# Reading a nanobody interface on an Orc1-like ATPase

The target is an Orc1-like AAA ATPase domain-containing protein from Euzebya, or possibly one domain of it: MTPFVGRRREVDALTARAVAGLDGESGVVVVAGPPGIGKSTLVDVVLAPLRSRDPIEVRHAHPDVPGWGLAALRGLIPPALVPPAPHIVVLEDLERLPLPALLALPEAVEGVRAARLLVIAQLCTTEDTPAAVHRMLEDPRLEVTRLRPLSSRDVEEMVVSAGLGAPGGRVSRAVQRATDGNPGLVRALVDTLVAEGAAS

The starting binder is a nanobody: EVQLVESGGGVVQPGGSLRLSCAASGSFDSINLMAWYRQAPGKQRELVALITSDGRISSADSVKGRFTISRVNAKDTVYLQMNSLRPEDTALYYCYMQPYGGGGLYHYWGQGTLVTVSS

Backbone model:
Amino acid sequence: MTPFVGRRREVDALTARAVAGLDGESGVVVVAGPPGIGKSTLVDVVLAPLRSRDPIEVRHAHPDVPGWGLAALRGLIPPALVPPAPHIVVLEDLERLPLPALLALPEAVEGVRAARLLVIAQLCTTEDTPAAVHRMLEDPRLEVTRLRPLSSRDVEEMVVSAGLGAPGGRVSRAVQRATDGNPGLVRALVDTLVAEGAAS
Amino acid sequence: EVQLVESGGGVVQPGGSLRLSCAASGSFDSINLMAWYRQAPGKQRELVALITSDGRISSADSVKGRFTISRVNAKDTVYLQMNSLRPEDTALYYCYMQPYGGGGLYHYWGQGTLVTVSS
């Protein structure tokens, strides 16, 4: 029984958007944030109840695949996927695309809408991410959700639900300090602390 | 802990109607998604209808126009009004909800209520 902690507004919003997508409201949604921030987990949590045999496909952007570039970006939605019913395509690892292909993402929106698709794209950002990518994310053709670190309250809830002390306790503050609210780091540290307590 | 209690299943003739209800009890803040799924013998569990916290609805094509999902947030309850029932609607119907509690999002399933459509 492992709950998905934090992200209430993001979960609610993306859930409503995904349901609208299955009802034919096409577009390109970008979930952006640093490594470990929970992009794929958020998308998985939102889509899990919708996977009742509906066409939800996962595609990976991959720099090693021959032919990746601007043409590949425009072809991210296979031509054979022209079903009468709307569906969702999840695109992972967009940061692995060549920069010109990544920056062309807003140009794909018209084609995505013509194909009656909702694209949910995941983009990892770091301090090395070019300024041009951040400017692209301001393009009004894209629906962008930027994930931030978990709040101190959310970190506390992860620590307490794992049995590592009382609310407001020393462990919660130490975990917050060590991880700065990064959910991947919080989970890793909490799991380590639980394992060490069991060894005691 | 959250418990889901379904009711309203039973035996009905083709063309008949049933109303399913499911209430959540326990400790939680609010509920994101409420839904009904069904599983016929020998088949995979499938989504019948869902309703988001802001009231967006999606239904399987096979039930559109016949089944209506609704929710009453003050009672933490979801309903499924099932009209014009057909033999192929015979299945075990499961309630599903995503409550928030302690800052986390959880998912819960009911035990199921049987709907049988036969002459």

The site spans the target's N-terminal loop, helical surfaces around Asp12, Val19 and Pro49, and an acidic patch at Asp154 and Glu157. Initially, the binder's CDR3 follows the N-terminal loop, CDR1 and CDR2 meet the first helix, and the framework lies near target Pro49 and Ser52. Numbering is sequential along each chain, without an antibody scheme.

All structures and binding effects here are computed rather than measured. Each mutant is compared with the parent sequence, meaning the best design so far.

## CDR2 and the base of CDR3

R56M is strongly disfavored by the calculation. Binder Arg56 rests against target Ala16 and forms a salt bridge with Glu25, whereas the mutant cannot be placed reliably. Methionine retains a long side chain but no charge, suggesting that the ion pair matters.

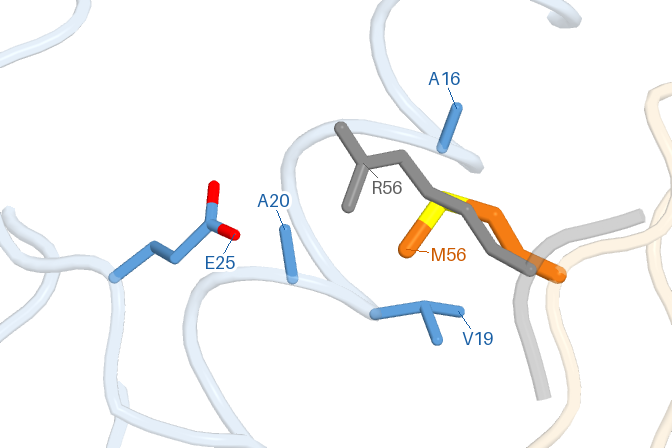
R56M, with the old side chain in gray, the new in orange, and target Ala16, Val19, Ala20 and Glu25 in blue. In every panel, a dashed line is a polar contact in that particular model; the text counts only contacts that most of the models share.

H107D is superior by the score and enters the parent sequence. Binder His107 has no stable partner, and aspartate only grazes target Met1. Elsewhere, binder Ser58 gains a hydrogen bond to target Asp23 while binder Ser30 loses one to Arg8. These contacts do not clearly explain the gain.

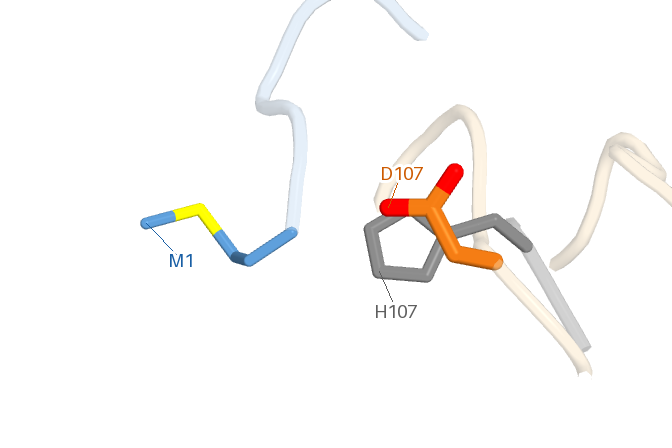
H107D beside target Met1.

## The CDR3 tip and CDR1

The calculation favors G103R with G104S, and both are carried forward. In the parent sequence, these glycines offer little beyond a backbone hydrogen bond to target Ser161. Arg103 now bonds backbone to backbone with target Gly6, hydrogen-bonds to Ser151, lies along Arg153, Asp154 and Glu157, and forms a salt bridge with Asp154. Binder Ser104 touches target Pro3 and hydrogen-bonds to Glu157. The pair plausibly complements the acidic patch, though their contributions cannot be separated.

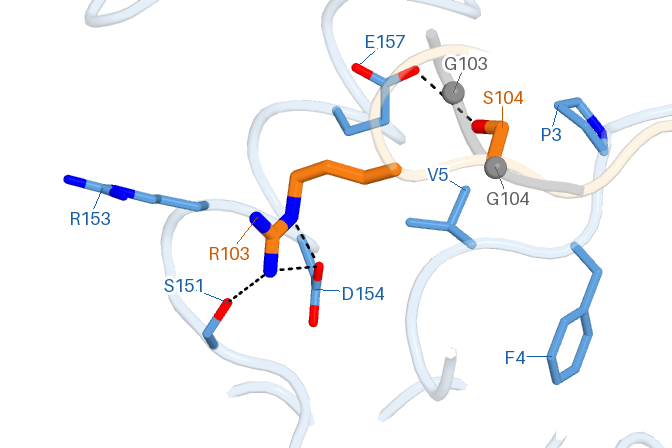
G103R and G104S near target Pro3, Arg153, Asp154 and Glu157, with the old binder overlaid on the new pose.

N32M is about level by the score and is not adopted. The binder trades a hydrogen bond to target Thr15 for packing against Val11 and Asp12, perhaps an even exchange.

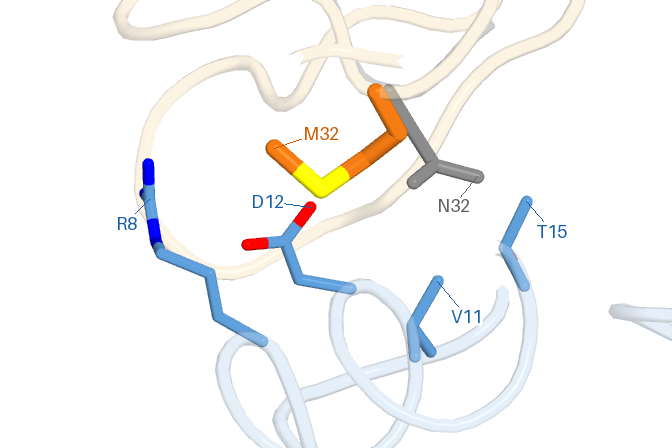
N32M among target Arg8, Val11, Asp12 and Thr15.

## Along the N-terminal loop and across to CDR2

By the score, L105Q is far inferior. Binder Leu105 pairs its backbone with target Phe4 and also nestles against that residue. With glutamine, no dependable pose emerges. Since either residue could supply the backbone bond, the likely problem is a polar amide in a nonpolar setting.

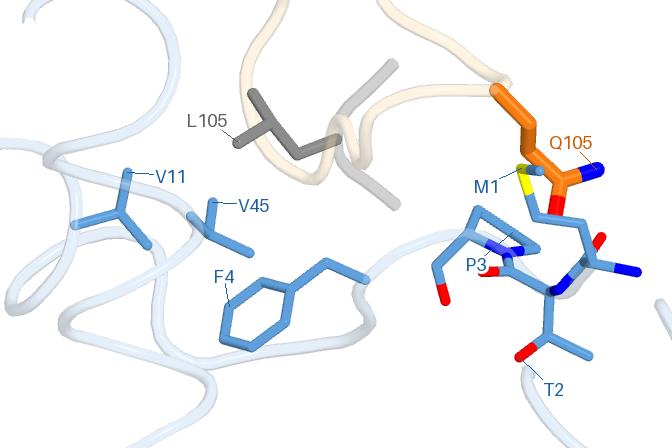
L105Q overlaid on the earlier pose, near target Pro3, Phe4, Val11 and Val45.

Combining S58R and L105V gives a mutant that the calculation disfavors. Binder residue 58 exchanges hydrogen bonds to target Asp23 and Arg53 for a bond to the Leu22 backbone and a salt bridge with Asp54. Binder Val105 keeps the backbone bond to target Phe4 but leans on Val11 instead. Either swap could be responsible, and a new salt bridge evidently guarantees no gain.

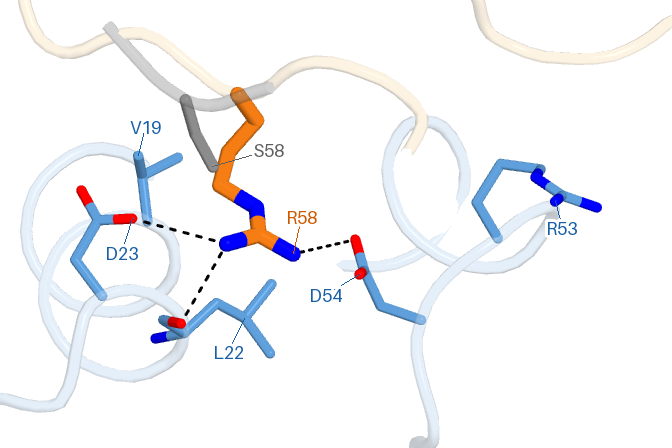
S58R near target Leu22, Asp23, Arg53 and Asp54.

G102S leaves the score essentially unchanged, so glycine stays. Its backbone hydrogen bond to target Arg8 gives way to a glancing contact, suggesting that this bond is dispensable.

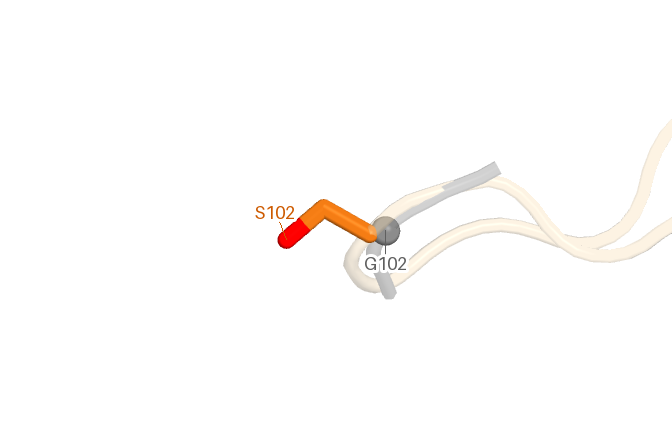
G102S, with no target residue close enough to be drawn.

The triple mutant Q98F, R103Y and L105A is heavily disfavored by the calculation. The pose shifts, and although binder Phe98 meets target Val45, Tyr103 leaves the acidic patch for target Pro3 and Ser161. Binder Ala105 scarcely reaches target Phe4. Disrupting both anchors probably outweighs the new aromatic contacts.

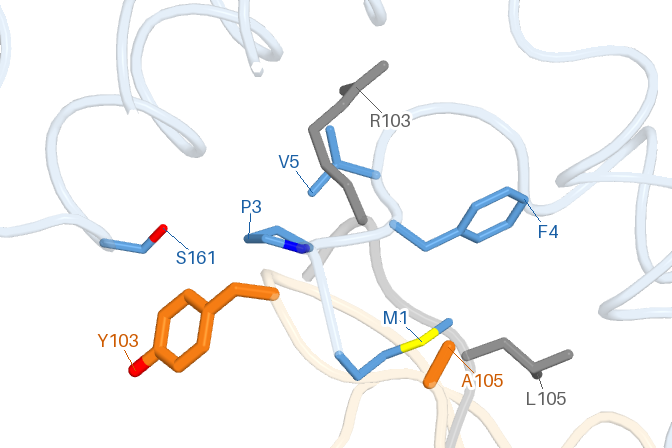
R103Y and L105A near target Pro3, Phe4 and Ser161, with the old binder overlaid on the new pose.

## CDR3, the first helix and neighboring surfaces

Y100W with Y106R proves superior by the score, and both join the parent sequence. Where binder Tyr100 rests on target Arg8, tryptophan spreads across Gly6, Arg7, Arg8 and Val11 and hydrogen-bonds to Asp12. Binder Arg106 touches target Pro3 more lightly than tyrosine does. The broad indole, with its NH donor, is a plausible source of the gain, but neither swap is tested alone.

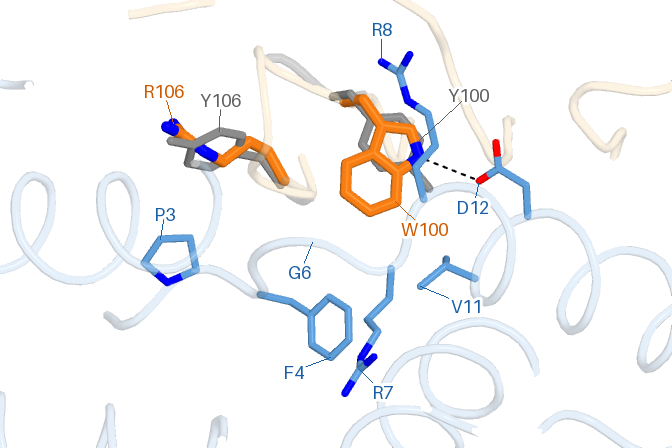
Y100W and Y106R with target Pro3, Gly6, Arg7, Arg8, Val11 and Asp12.

The calculation strongly disfavors N32S with Y96A. Binder Ser32 lacks asparagine's hydrogen bond to target Thr15, Ala96 gives up the ring contact with target Pro49, and the binder moves. Because N32M loses the same bond harmlessly, reduced packing at either position is the likelier cause.

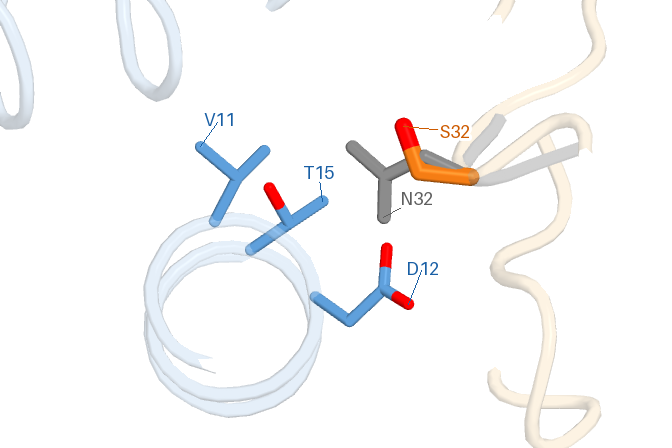
N32S beside target Val11, Asp12 and Thr15.

S104Y plus L105W is far inferior by the score. Binder Tyr104 replaces the hydrogen bond to target Glu157 with packing against Pro3 and Val5, while binder Trp105 preserves both interactions with target Phe4. The lost bond or the added bulk may be responsible, but the contacts do not fully explain so large a drop.

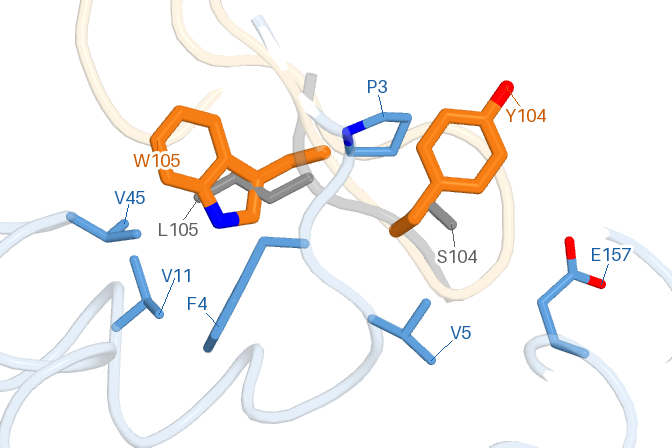
S104Y and L105W among target Pro3, Phe4, Val5 and Glu157.

Pairing the reversion W100Y with R103F is also sharply disfavored by the calculation. Binder Tyr100 still bonds to target Asp12 but covers less of the site, and Phe103 cannot form the salt bridge to target Asp154. The backbone bond to target Phe4 also passes from binder Leu105 to Phe103, suggesting that CDR3 slips out of register.

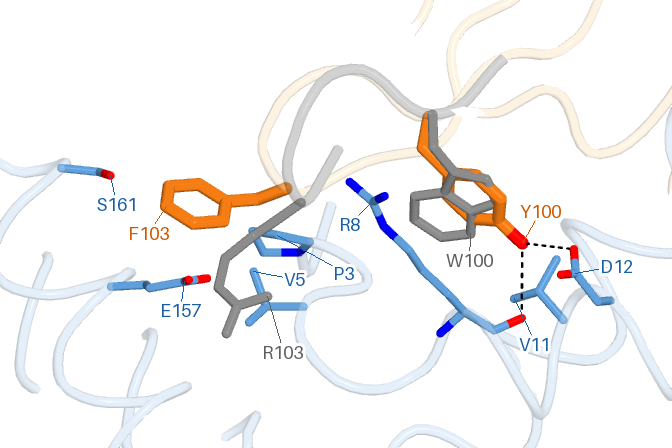
W100Y and R103F near target Val5, Arg8, Asp12 and Glu157, with the old binder overlaid on the new pose.

## CDR2 and the wider interface

Together, D29E, R56F and R106K are much inferior by the score. No reliable pose is found. In the parent sequence, binder Asp29 and Arg106 only brush the target, while Arg56 lies across target Val19 and Ala20 and pairs with Glu25. Given R56M, losing that charge is the leading suspect.

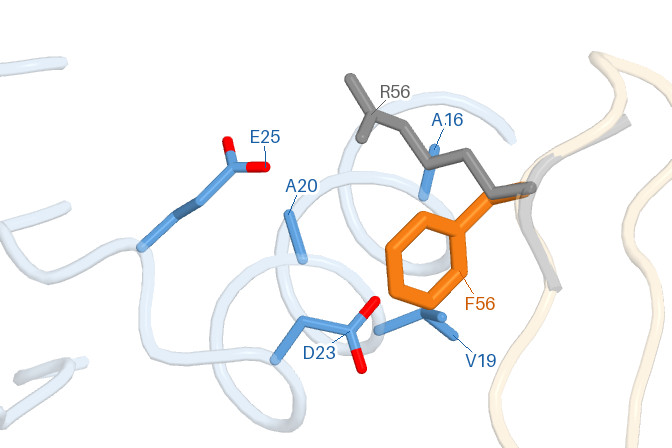
R56F overlaid on the earlier pose, near target Val19, Ala20 and Glu25.

S53G, S58T and P99A are jointly favored by the calculation, and all are kept. Binder Thr58 replaces serine's hydrogen bond to target Asp23 with one to Arg53 and sits against Val19. Binder Gly53 gives up a faint contact with target Asp12, and residue 99 has no steady contact before or after. Threonine's hydroxyl and methyl may suit this mixed surface, although altered loop flexibility could also contribute.

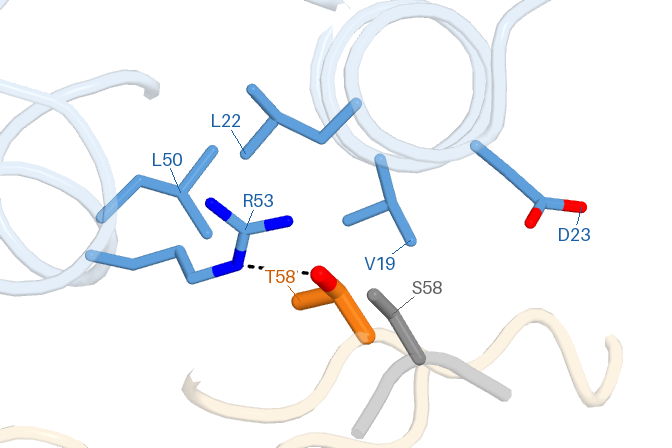
S58T among target Val19, Leu22, Asp23, Leu50 and Arg53.

The mutant carrying T52V and S104F is inferior by the score. Binder Val52 adds target Ala16 to its Val19 contact. Binder Phe104 spreads over target Pro3, Val5, Glu157 and Ser161 but loses the hydrogen bond to Glu157. As with S104Y, extra packing may not repay the loss of a small polar residue.

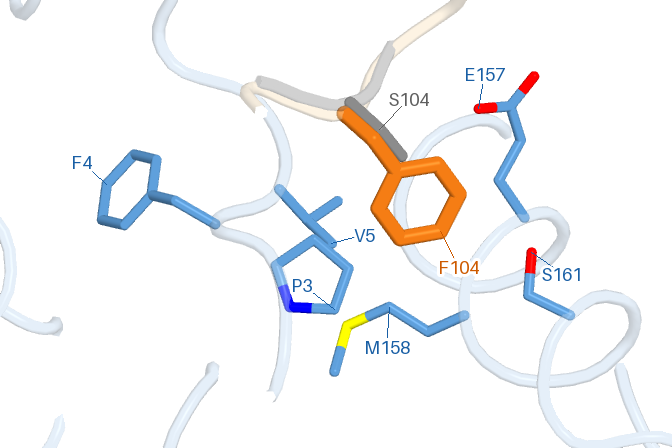
S104F near target Pro3, Val5, Glu157 and Ser161.

N32K with W100E is strongly disfavored by the calculation. The mutant has no trustworthy pose, whereas the parent sequence holds target Thr15 through Asn32 and target Asp12 through Trp100. Glutamate removes the indole and could repel Asp12, though the lysine may share the blame.

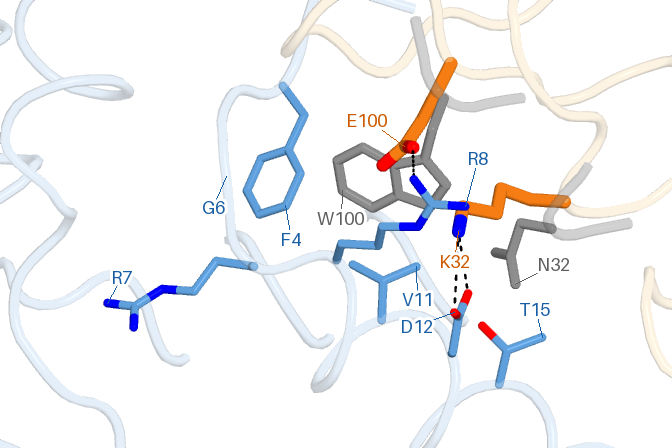
N32K and W100E overlaid on the earlier pose, near target Arg8, Val11, Asp12 and Thr15.

## The whole interface

The best design, far superior to the start by the score, carries S53G, S58T, P99A, Y100W, G103R, G104S, Y106R and H107D: EVQLVESGGGVVQPGGSLRLSCAASGSFDSINLMAWYRQAPGKQRELVALITGDGRITSADSVKGRFTISRVNAKDTVYLQMNSLRPEDTALYYCYMQAWGGRSLRDYWGQGTLVTVSS

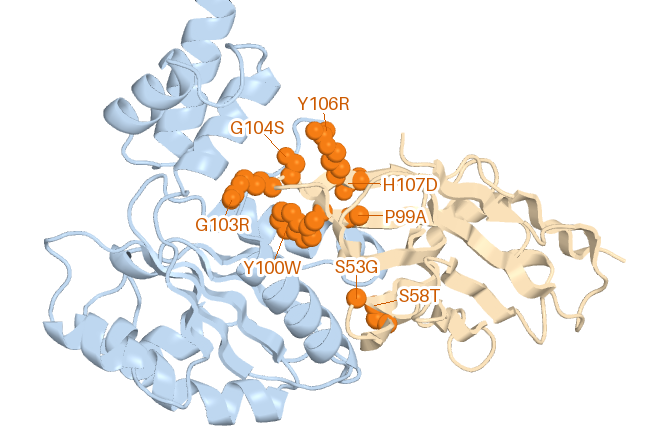
The final complex, with the target pale blue, the binder pale orange and side chains that differ from the start as orange spheres.

In this confidently modelled interface, the predictions favor a CDR3 with a broad aromatic donor at 100 facing target Asp12, arginine at 103 for target Asp154, a small hydroxyl at 104 for target Glu157, and leucine at 105 against target Phe4. In CDR2 they favor Arg56 opposite target Glu25 and Thr58 between target Val19 and Arg53. Binder Tyr96 covers target Pro49, and position 32 accepts asparagine or methionine.

For predicted binding, avoid removing the charge at binder position 56 or placing a polar amide at 105. Combined swaps also argue, less directly, against aromatics at 103 or 104, an acid at 100, resizing Leu105, and shortening 32 and 96 together.